# A minibinder for bacterial large ribosomal subunit protein bL21

Target sequence: MYAVIKSGGKQYRVSEGDFLKVEKLVGDKGDTVTFDEILMVSKEGAVKIGTPLVEGAKVIGEIMDQDRGPKVFIFKMKRRKGYRKKTGHRQDLTGLKIKEIVV

Starting binder: GIPVEVILNKNGKNDYTVGLQAGNDAILITPDSVFKEMAEMSKSLLRAYIRALDREIAKAKSKKVRRAYRKAKRAVEKALAQ

Predicted complex (target, then binder):
């Protein structure tokens, strides 16, 4: 069983127990997140595509990682003003553990 | 021919998804990814999806909708070539 969720303008295939990185969410490590924008669900060989969303479906996850990049990069960027884009963009992800898919 | 359903959803500004479904076989084409649920996807089913998409492209009035359908068609053509 899996679901396709929409979060942060992106789409993700998830199954219960999965760990994945998603576009940044609000919250701290240990917080529960509920996703109600479900685009497709597959269960026991049966598939349902939403129109636009699968009604009554939700996915429950837990935030496992919510840190930004190391502060050392921020300090170095201040010293070298023209060199601000080392690797910052991937730091804006949230690590999730998928706890339950409710259909 | 194989009866297929083409599902077009506008899930936000510039966020179109295309669903192709025949029974328990499905393809969902999103802005960033293609998601497939296929117990067994035959070439005849994939060709049926392409024909259905060509009909939708021909009658679509929006450039964005046509682009979404064409993107879905390319995804199905890639699967057919495998």
């Amino acid at each position: 069983m899996y679901a396709v969720i929409k979060s942060g303008g992106k789409q993700y295939r998830v199954s219960e127990g999965d760990f994945l990185k998603v576009e940044k969410l609000v919250g701290d490590k240990g917080d529960t997140v509920t996703f109600d924008e479900i685009l497709m669900v597959s269960k026991e060989g049966a598939v349902k595509i939403g129109t636009p969303l699968v009604e009554g479906a939700k996915v429950i996850g837990e935030i496992m990682d919510q840190d930004r990049g190391p502060k050392v990069f921020i300090f170095k960027m201040k010293r070298r003003k023209g060199y601000r884009k080392k690797t910052g963009h991937r730091q804006d992800l949230t690590g999730l553990k998928i706890k339950e898919i409710v259909v | 021919g194989i009866p297929v359903e083409v599902i077009l959803n506008k899930n936000g500004k510039n966020d179109y998804t295309v669903g192709l479904q025949a029974g328990n076989d499905a393809i969902l084409i999103t802005p960033d990814s293609v998601f497939k649920e296929m117990a067994e996807m035959s070439k005849s089913l994939l060709r049926a999806y392409i024909r259905a998409l060509d009909r939708e492209i021909a009658k679509a009035k929006s450039k964005k909708v046509r682009r979404a359908y064409r993107k879905a068609k390319r995804a199905v053509e890639k699967a057919l070539a495998q």

Nothing here was measured: every structure and outcome is a computed prediction.

## The third strand and the loops

Step 1 combined L28F and E37W in the binder. L28 had rested against target L39 and M40, while E37 had hydrogen-bonded to target Y2 and S42. Predicted affinity fell far below that of the start, which remained the working design. The variant could not be placed reliably on the target; crowding or lost hydrogen bonds may have been responsible.

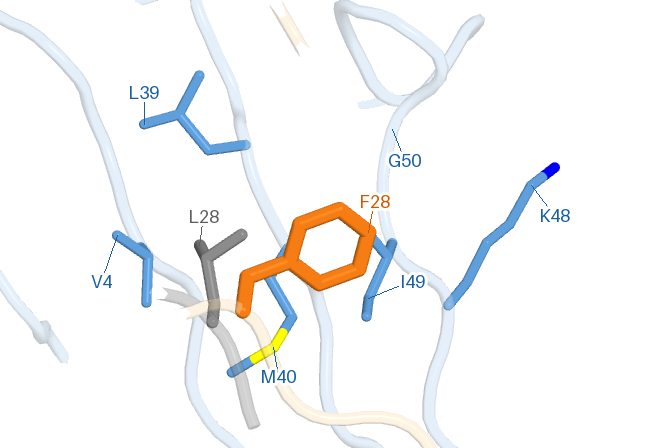
L28F overlaid on the earlier pose near target L39 and M40, with the old side chain gray, the new one orange and target residues blue. Each close-up shows one of several predicted models, with close polar atoms joined by dashes; the text goes by what most predictions agree on, which may be fewer bonds.

Step 2 paired I27M, at a strand position grazing target I49, with E37D, in the loop facing target Y2 and S42. The modelled interaction gained strength, and this variant became the working design. M27 still only grazed the target, while D37 kept both hydrogen bonds and lay against target Y2. The shorter acid may have fitted better, though neither substitution was tested alone.

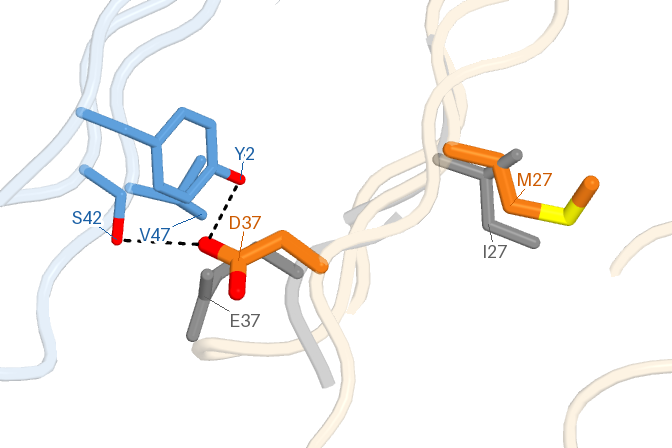
E37D and I27M, with target Y2, S42 and V47.

Step 3 made the loop substitutions D32N and M38K. D32 had brushed target G9, K10 and Q11, and M38 had no lasting contact. Once both were introduced, the predicted interaction strengthened, and they joined the working design. N32 leaned on target K10 and made a backbone hydrogen bond to target Q11. K38 found no steady partner, and binder N24 lost a hydrogen bond to target G45. Removing a charge may have let the loop settle closer, although M38K could also have contributed.

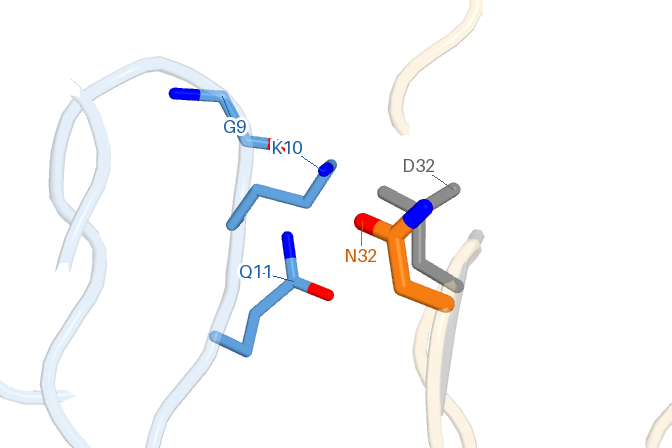
D32N beside target G9, K10 and Q11.

## The strands around target I49, G50 and R13

Step 4 tried I7R and K36L. I7 had lain against target I49 and T51, and the backbone of K36 had hydrogen-bonded to target R13. The pair greatly impaired predicted binding and was dropped. L36 kept the backbone bond, but R7 lost target I49, and binder N32 lost its bond to target Q11. A charged side chain probably suited the nonpolar I49 poorly.

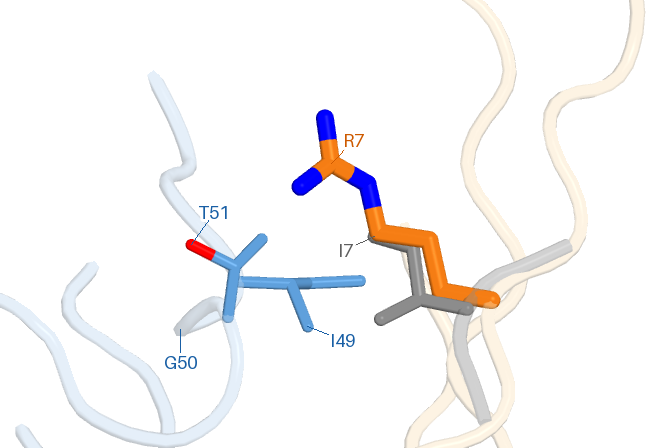
I7R beside target I49, G50 and T51.

Step 5 introduced N9L and G19Y. N9 had hydrogen-bonded to the backbone of target G50 and touched target P52, while G19 had scarcely reached target I49. Computed affinity diminished sharply, so the working design stood. No dependable pose emerged. Leucine cannot make asparagine's side-chain hydrogen bond, and tyrosine may have overfilled the space beside the glycine.

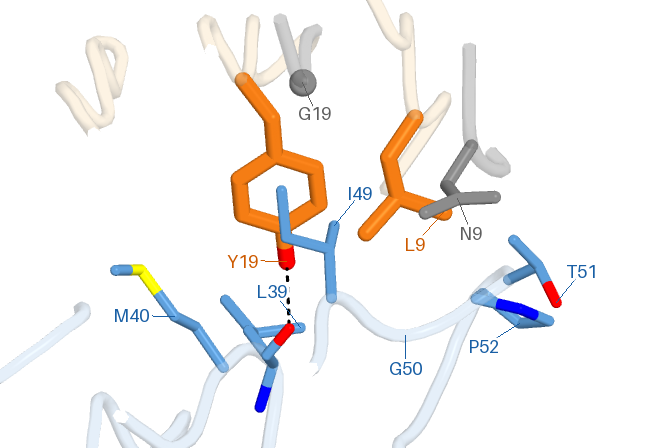
N9L and G19Y near target I49, G50 and P52.

Step 6 brought in A26R and K36E. A26 had nestled against target V47 and I49, and K36 had bonded through its backbone to target R13. The variant's predicted interaction lost much of its strength, and it was set aside. Its placement was uncertain, but a long, charged arginine plausibly clashed where a methyl group had fitted.

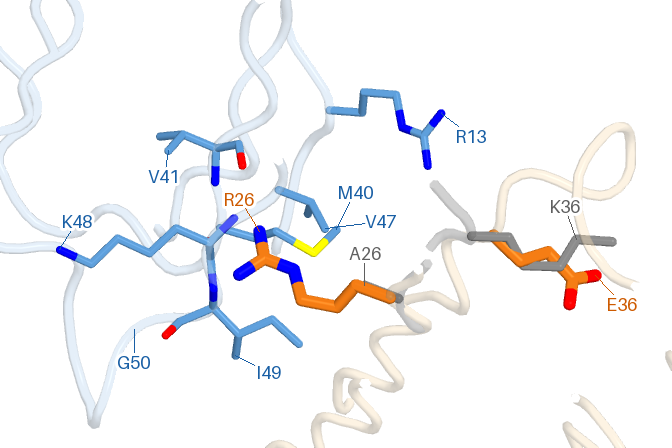
A26R and K36E overlaid on the earlier pose, with target R13, V47 and I49.

Step 7 combined G19F, at the edge of target I49, with T30F, where threonine had touched and hydrogen-bonded to target Q11. With both introduced, the modelled interaction weakened greatly, and neither was kept. The binding geometry was unresolved. Added bulk or loss of the threonine hydroxyl could account for the drop.

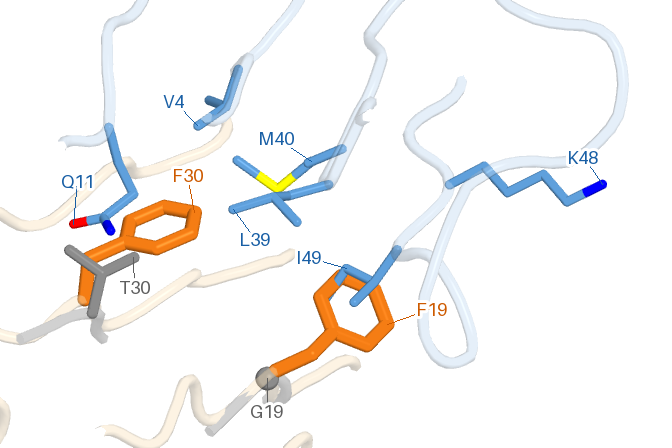
T30F and G19F overlaid on the earlier pose, with target Q11, L39 and I49.

## Target K6 and the hydrophobic patch

Step 8 paired N11D with G19A. N11 had only skimmed target K6 and P52, as G19 had target I49. The substitutions impaired predicted binding, though not drastically, and were discarded. A19 now pressed against target I49 and D11 formed a salt bridge with target K6, but binder A26 and D15 lost those respective contacts. The bond from binder N32 to target Q11 also went. The new contacts seemingly displaced existing ones instead of adding to them.

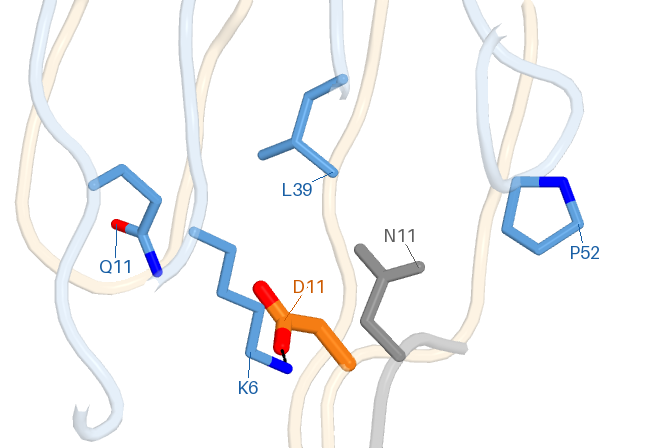
N11D near target K6 and P52.

Step 9 made A26L and P31Y. A26 had sat against target V47 and I49, and P31 had lightly touched target Q11. Expected affinity dropped far below that of the working design, which stayed. No trustworthy complex resulted. Even a nonpolar residue may have been too large at position 26, or the loop may have needed proline's rigidity.

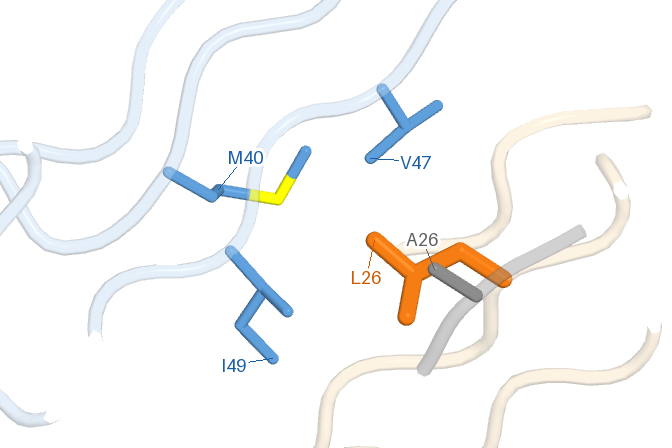
A26L beside target M40, V47 and I49.

Step 10 tried L28Q and N32A. L28 had covered target V4, L39 and M40, and N32 had engaged target K10 and Q11. The modelled interaction lost a great deal of strength, and the variant was dropped. It had no reliable pose, but placing a polar amide on a hydrophobic patch was a likely cost.

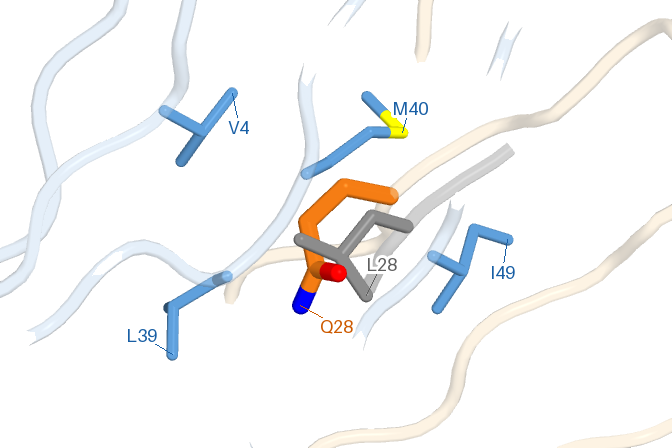
L28Q overlaid on the earlier pose, with target V4, L39 and M40.

## The first and fourth strands

Step 11 introduced N9R and K36F, replacing residues that had hydrogen-bonded to target G50 and R13, respectively. Once they were in, the predicted interaction weakened severely, and the working design was left unchanged. Contacts could not be assigned with confidence. Arginine may have been too long to reproduce asparagine's bond.

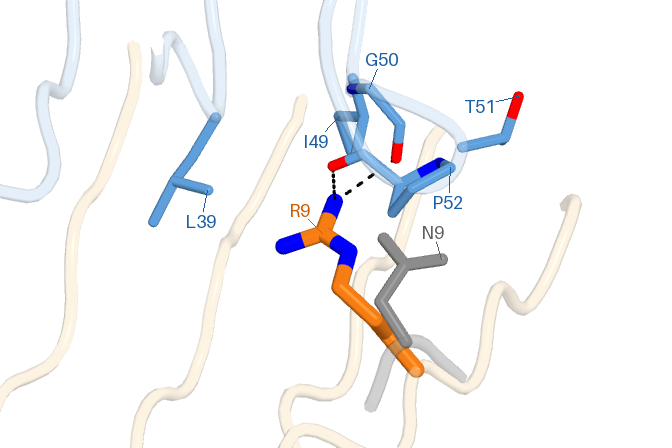
N9R near target G50, T51 and P52.

Step 12 combined I7L, facing target I49 and T51, with K36P, at the backbone bond to target R13. Together they badly impaired computed binding and were not retained. L7 kept both contacts, but P36 merely grazed target Y2, and binder N32 and D37 lost their hydrogen bonds to the target. Proline lacks a backbone NH and restricts the chain, so it probably disturbed this strand and its flanking loops.

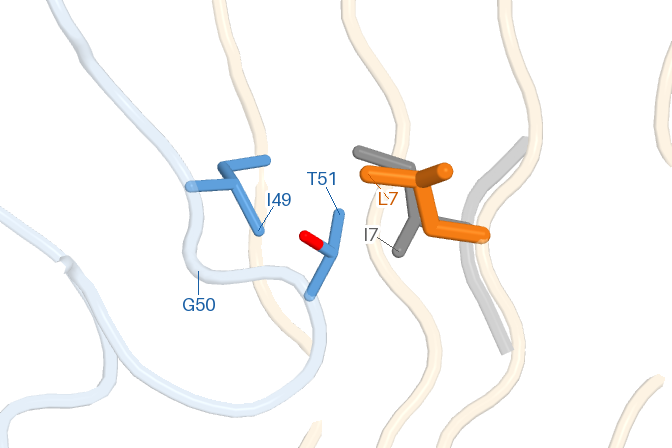
I7L beside target I49, G50 and T51.

Step 13 paired N11E with K36P. N11 had been in faint contact with target K6 and P52, and K36 had bonded to target R13. Predicted affinity diminished greatly, and the variant was set aside. P36 made no stable contact, and binder L28 and N32 lost their hold on target L39 and Q11, respectively. E11 took over target K6 from binder D15, again suggesting that two acids competed for one lysine.

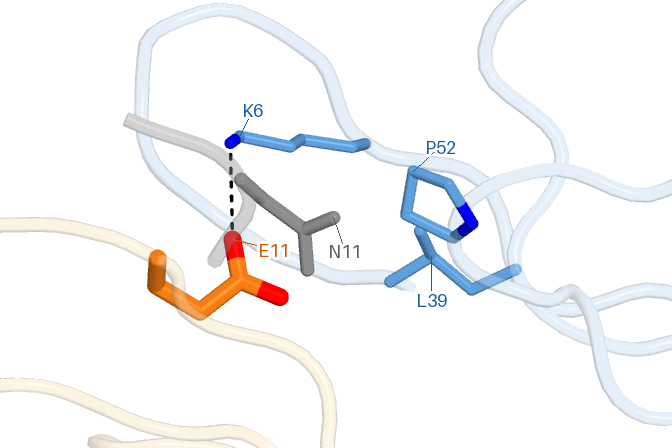
N11E near target K6, L39 and P52.

Step 14 made N9L and K36Q, at the positions bonded to target G50 and R13. The variant's modelled interaction was far weaker than that of the working design, which stood. Q36 preserved the backbone bond, while L9 touched target P52 without bonding to target G50. Binder D15 lost its salt bridge and N32 its backbone bond. The amide of N9 may have helped to align the wider interface.

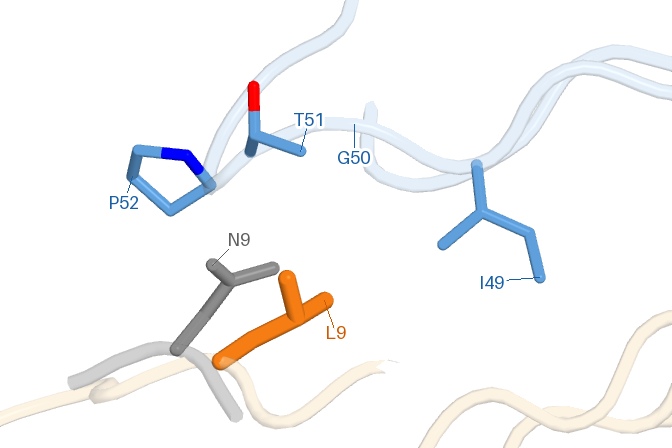
N9L beside target G50, T51 and P52.

## The hydrophobic centre and its polar edges

Step 15 tried L28R and P31A. L28 had rested on target V4, L39 and M40, and P31 had brushed target Q11. With these in place, the predicted interaction weakened sharply, and both were discarded. No clear binding mode emerged. Burying a charge against that patch was probably costly, though the proline's share is unknown.

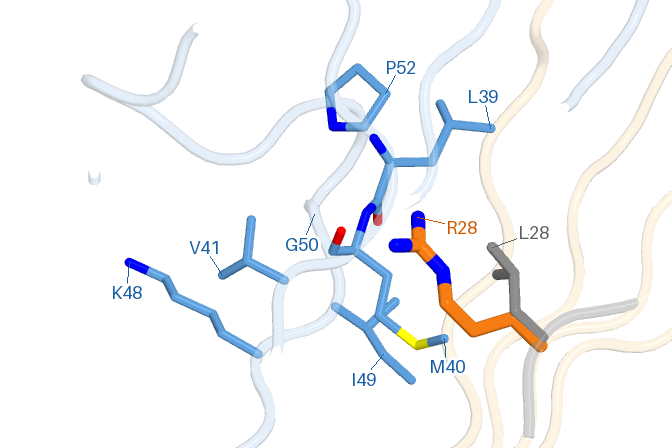
L28R overlaid on the earlier pose, with target L39, M40 and I49.

Step 16 introduced N9Y and K36Y, where the old residues had hydrogen-bonded to target G50 and R13. The tyrosines heavily impaired expected binding and were not carried forward. Y36 kept the backbone bond, but Y9 kept only its contact with target P52. Binder N24 and L28 gained contacts, while D15, N32 and F35 lost some. The gains apparently could not replace the original polar links.

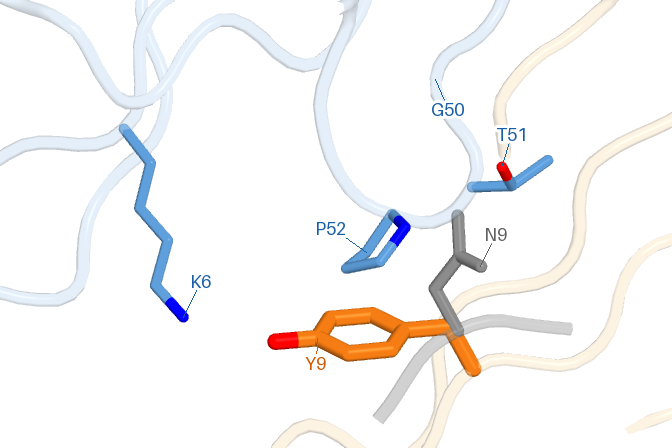
N9Y near target K6, G50 and P52.

Step 17 combined F35H and K36Y. F35 had spread across target V4, Q11, Y12 and R13, next to the backbone bond from K36 to target R13. Predicted affinity fell steeply, and the working design stayed. The variant could not be positioned with confidence. Histidine, smaller and more polar, may have covered this surface poorly, but its effect was not separated from that of K36Y.

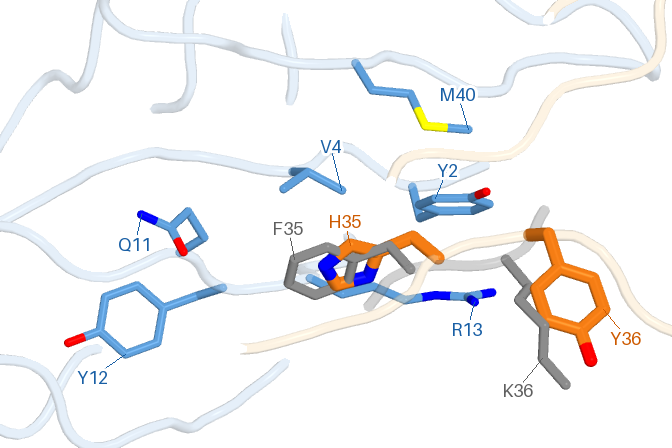
F35H and K36Y, with target V4, Q11, Y12 and R13.

## The whole interface

The best design came from step 3. It carried I27M, D32N, E37D and M38K, and was predicted to bind far better than the start, in a confidently modelled pose.

Final binder: GIPVEVILNKNGKNDYTVGLQAGNDAMLITPNSVFKDKAEMSKSLLRAYIRALDREIAKAKSKKVRRAYRKAKRAVEKALAQ

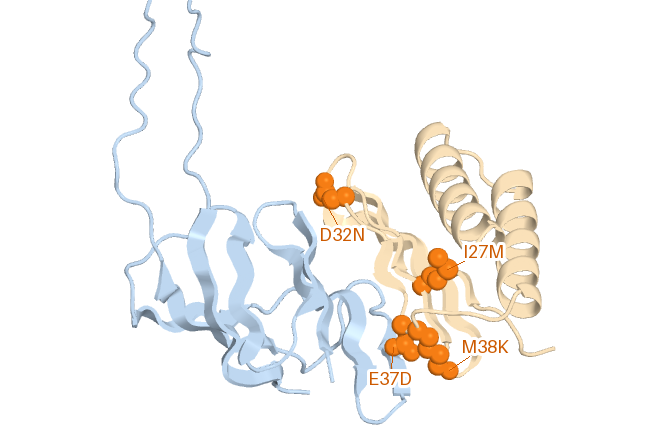
The final complex, with the target pale blue, the binder pale orange and the side chains that differ from the start as orange spheres.

Because substitutions came in pairs, preferences at single positions are inferences. The predictions favored closely fitting nonpolar side chains on the binder: I7 on target I49 and T51, a small A26 on target V47 and I49, L28 on target V4, L39 and M40, and an aromatic F35 across target V4 and Q11 to R13.

Around these, they favored polar binder residues with specific partners. N9 and Q21 bonded to the target backbone at G50 and V47, D15 paired with target K6, T30 and a neutral N32 bonded to target Q11, and the short acid D37 reached target Y2 and S42. Binder K36 bonded to target R13 through its backbone, yet every variant replacing it fared far worse in prediction, even when that bond survived. The contacts do not show whether the lysine side chain itself mattered.

The predictions argued against enlarging binder G19 or A26, putting polar or bulkier residues at position 28, replacing N9, adding a competing acid at position 11, or placing proline at position 36.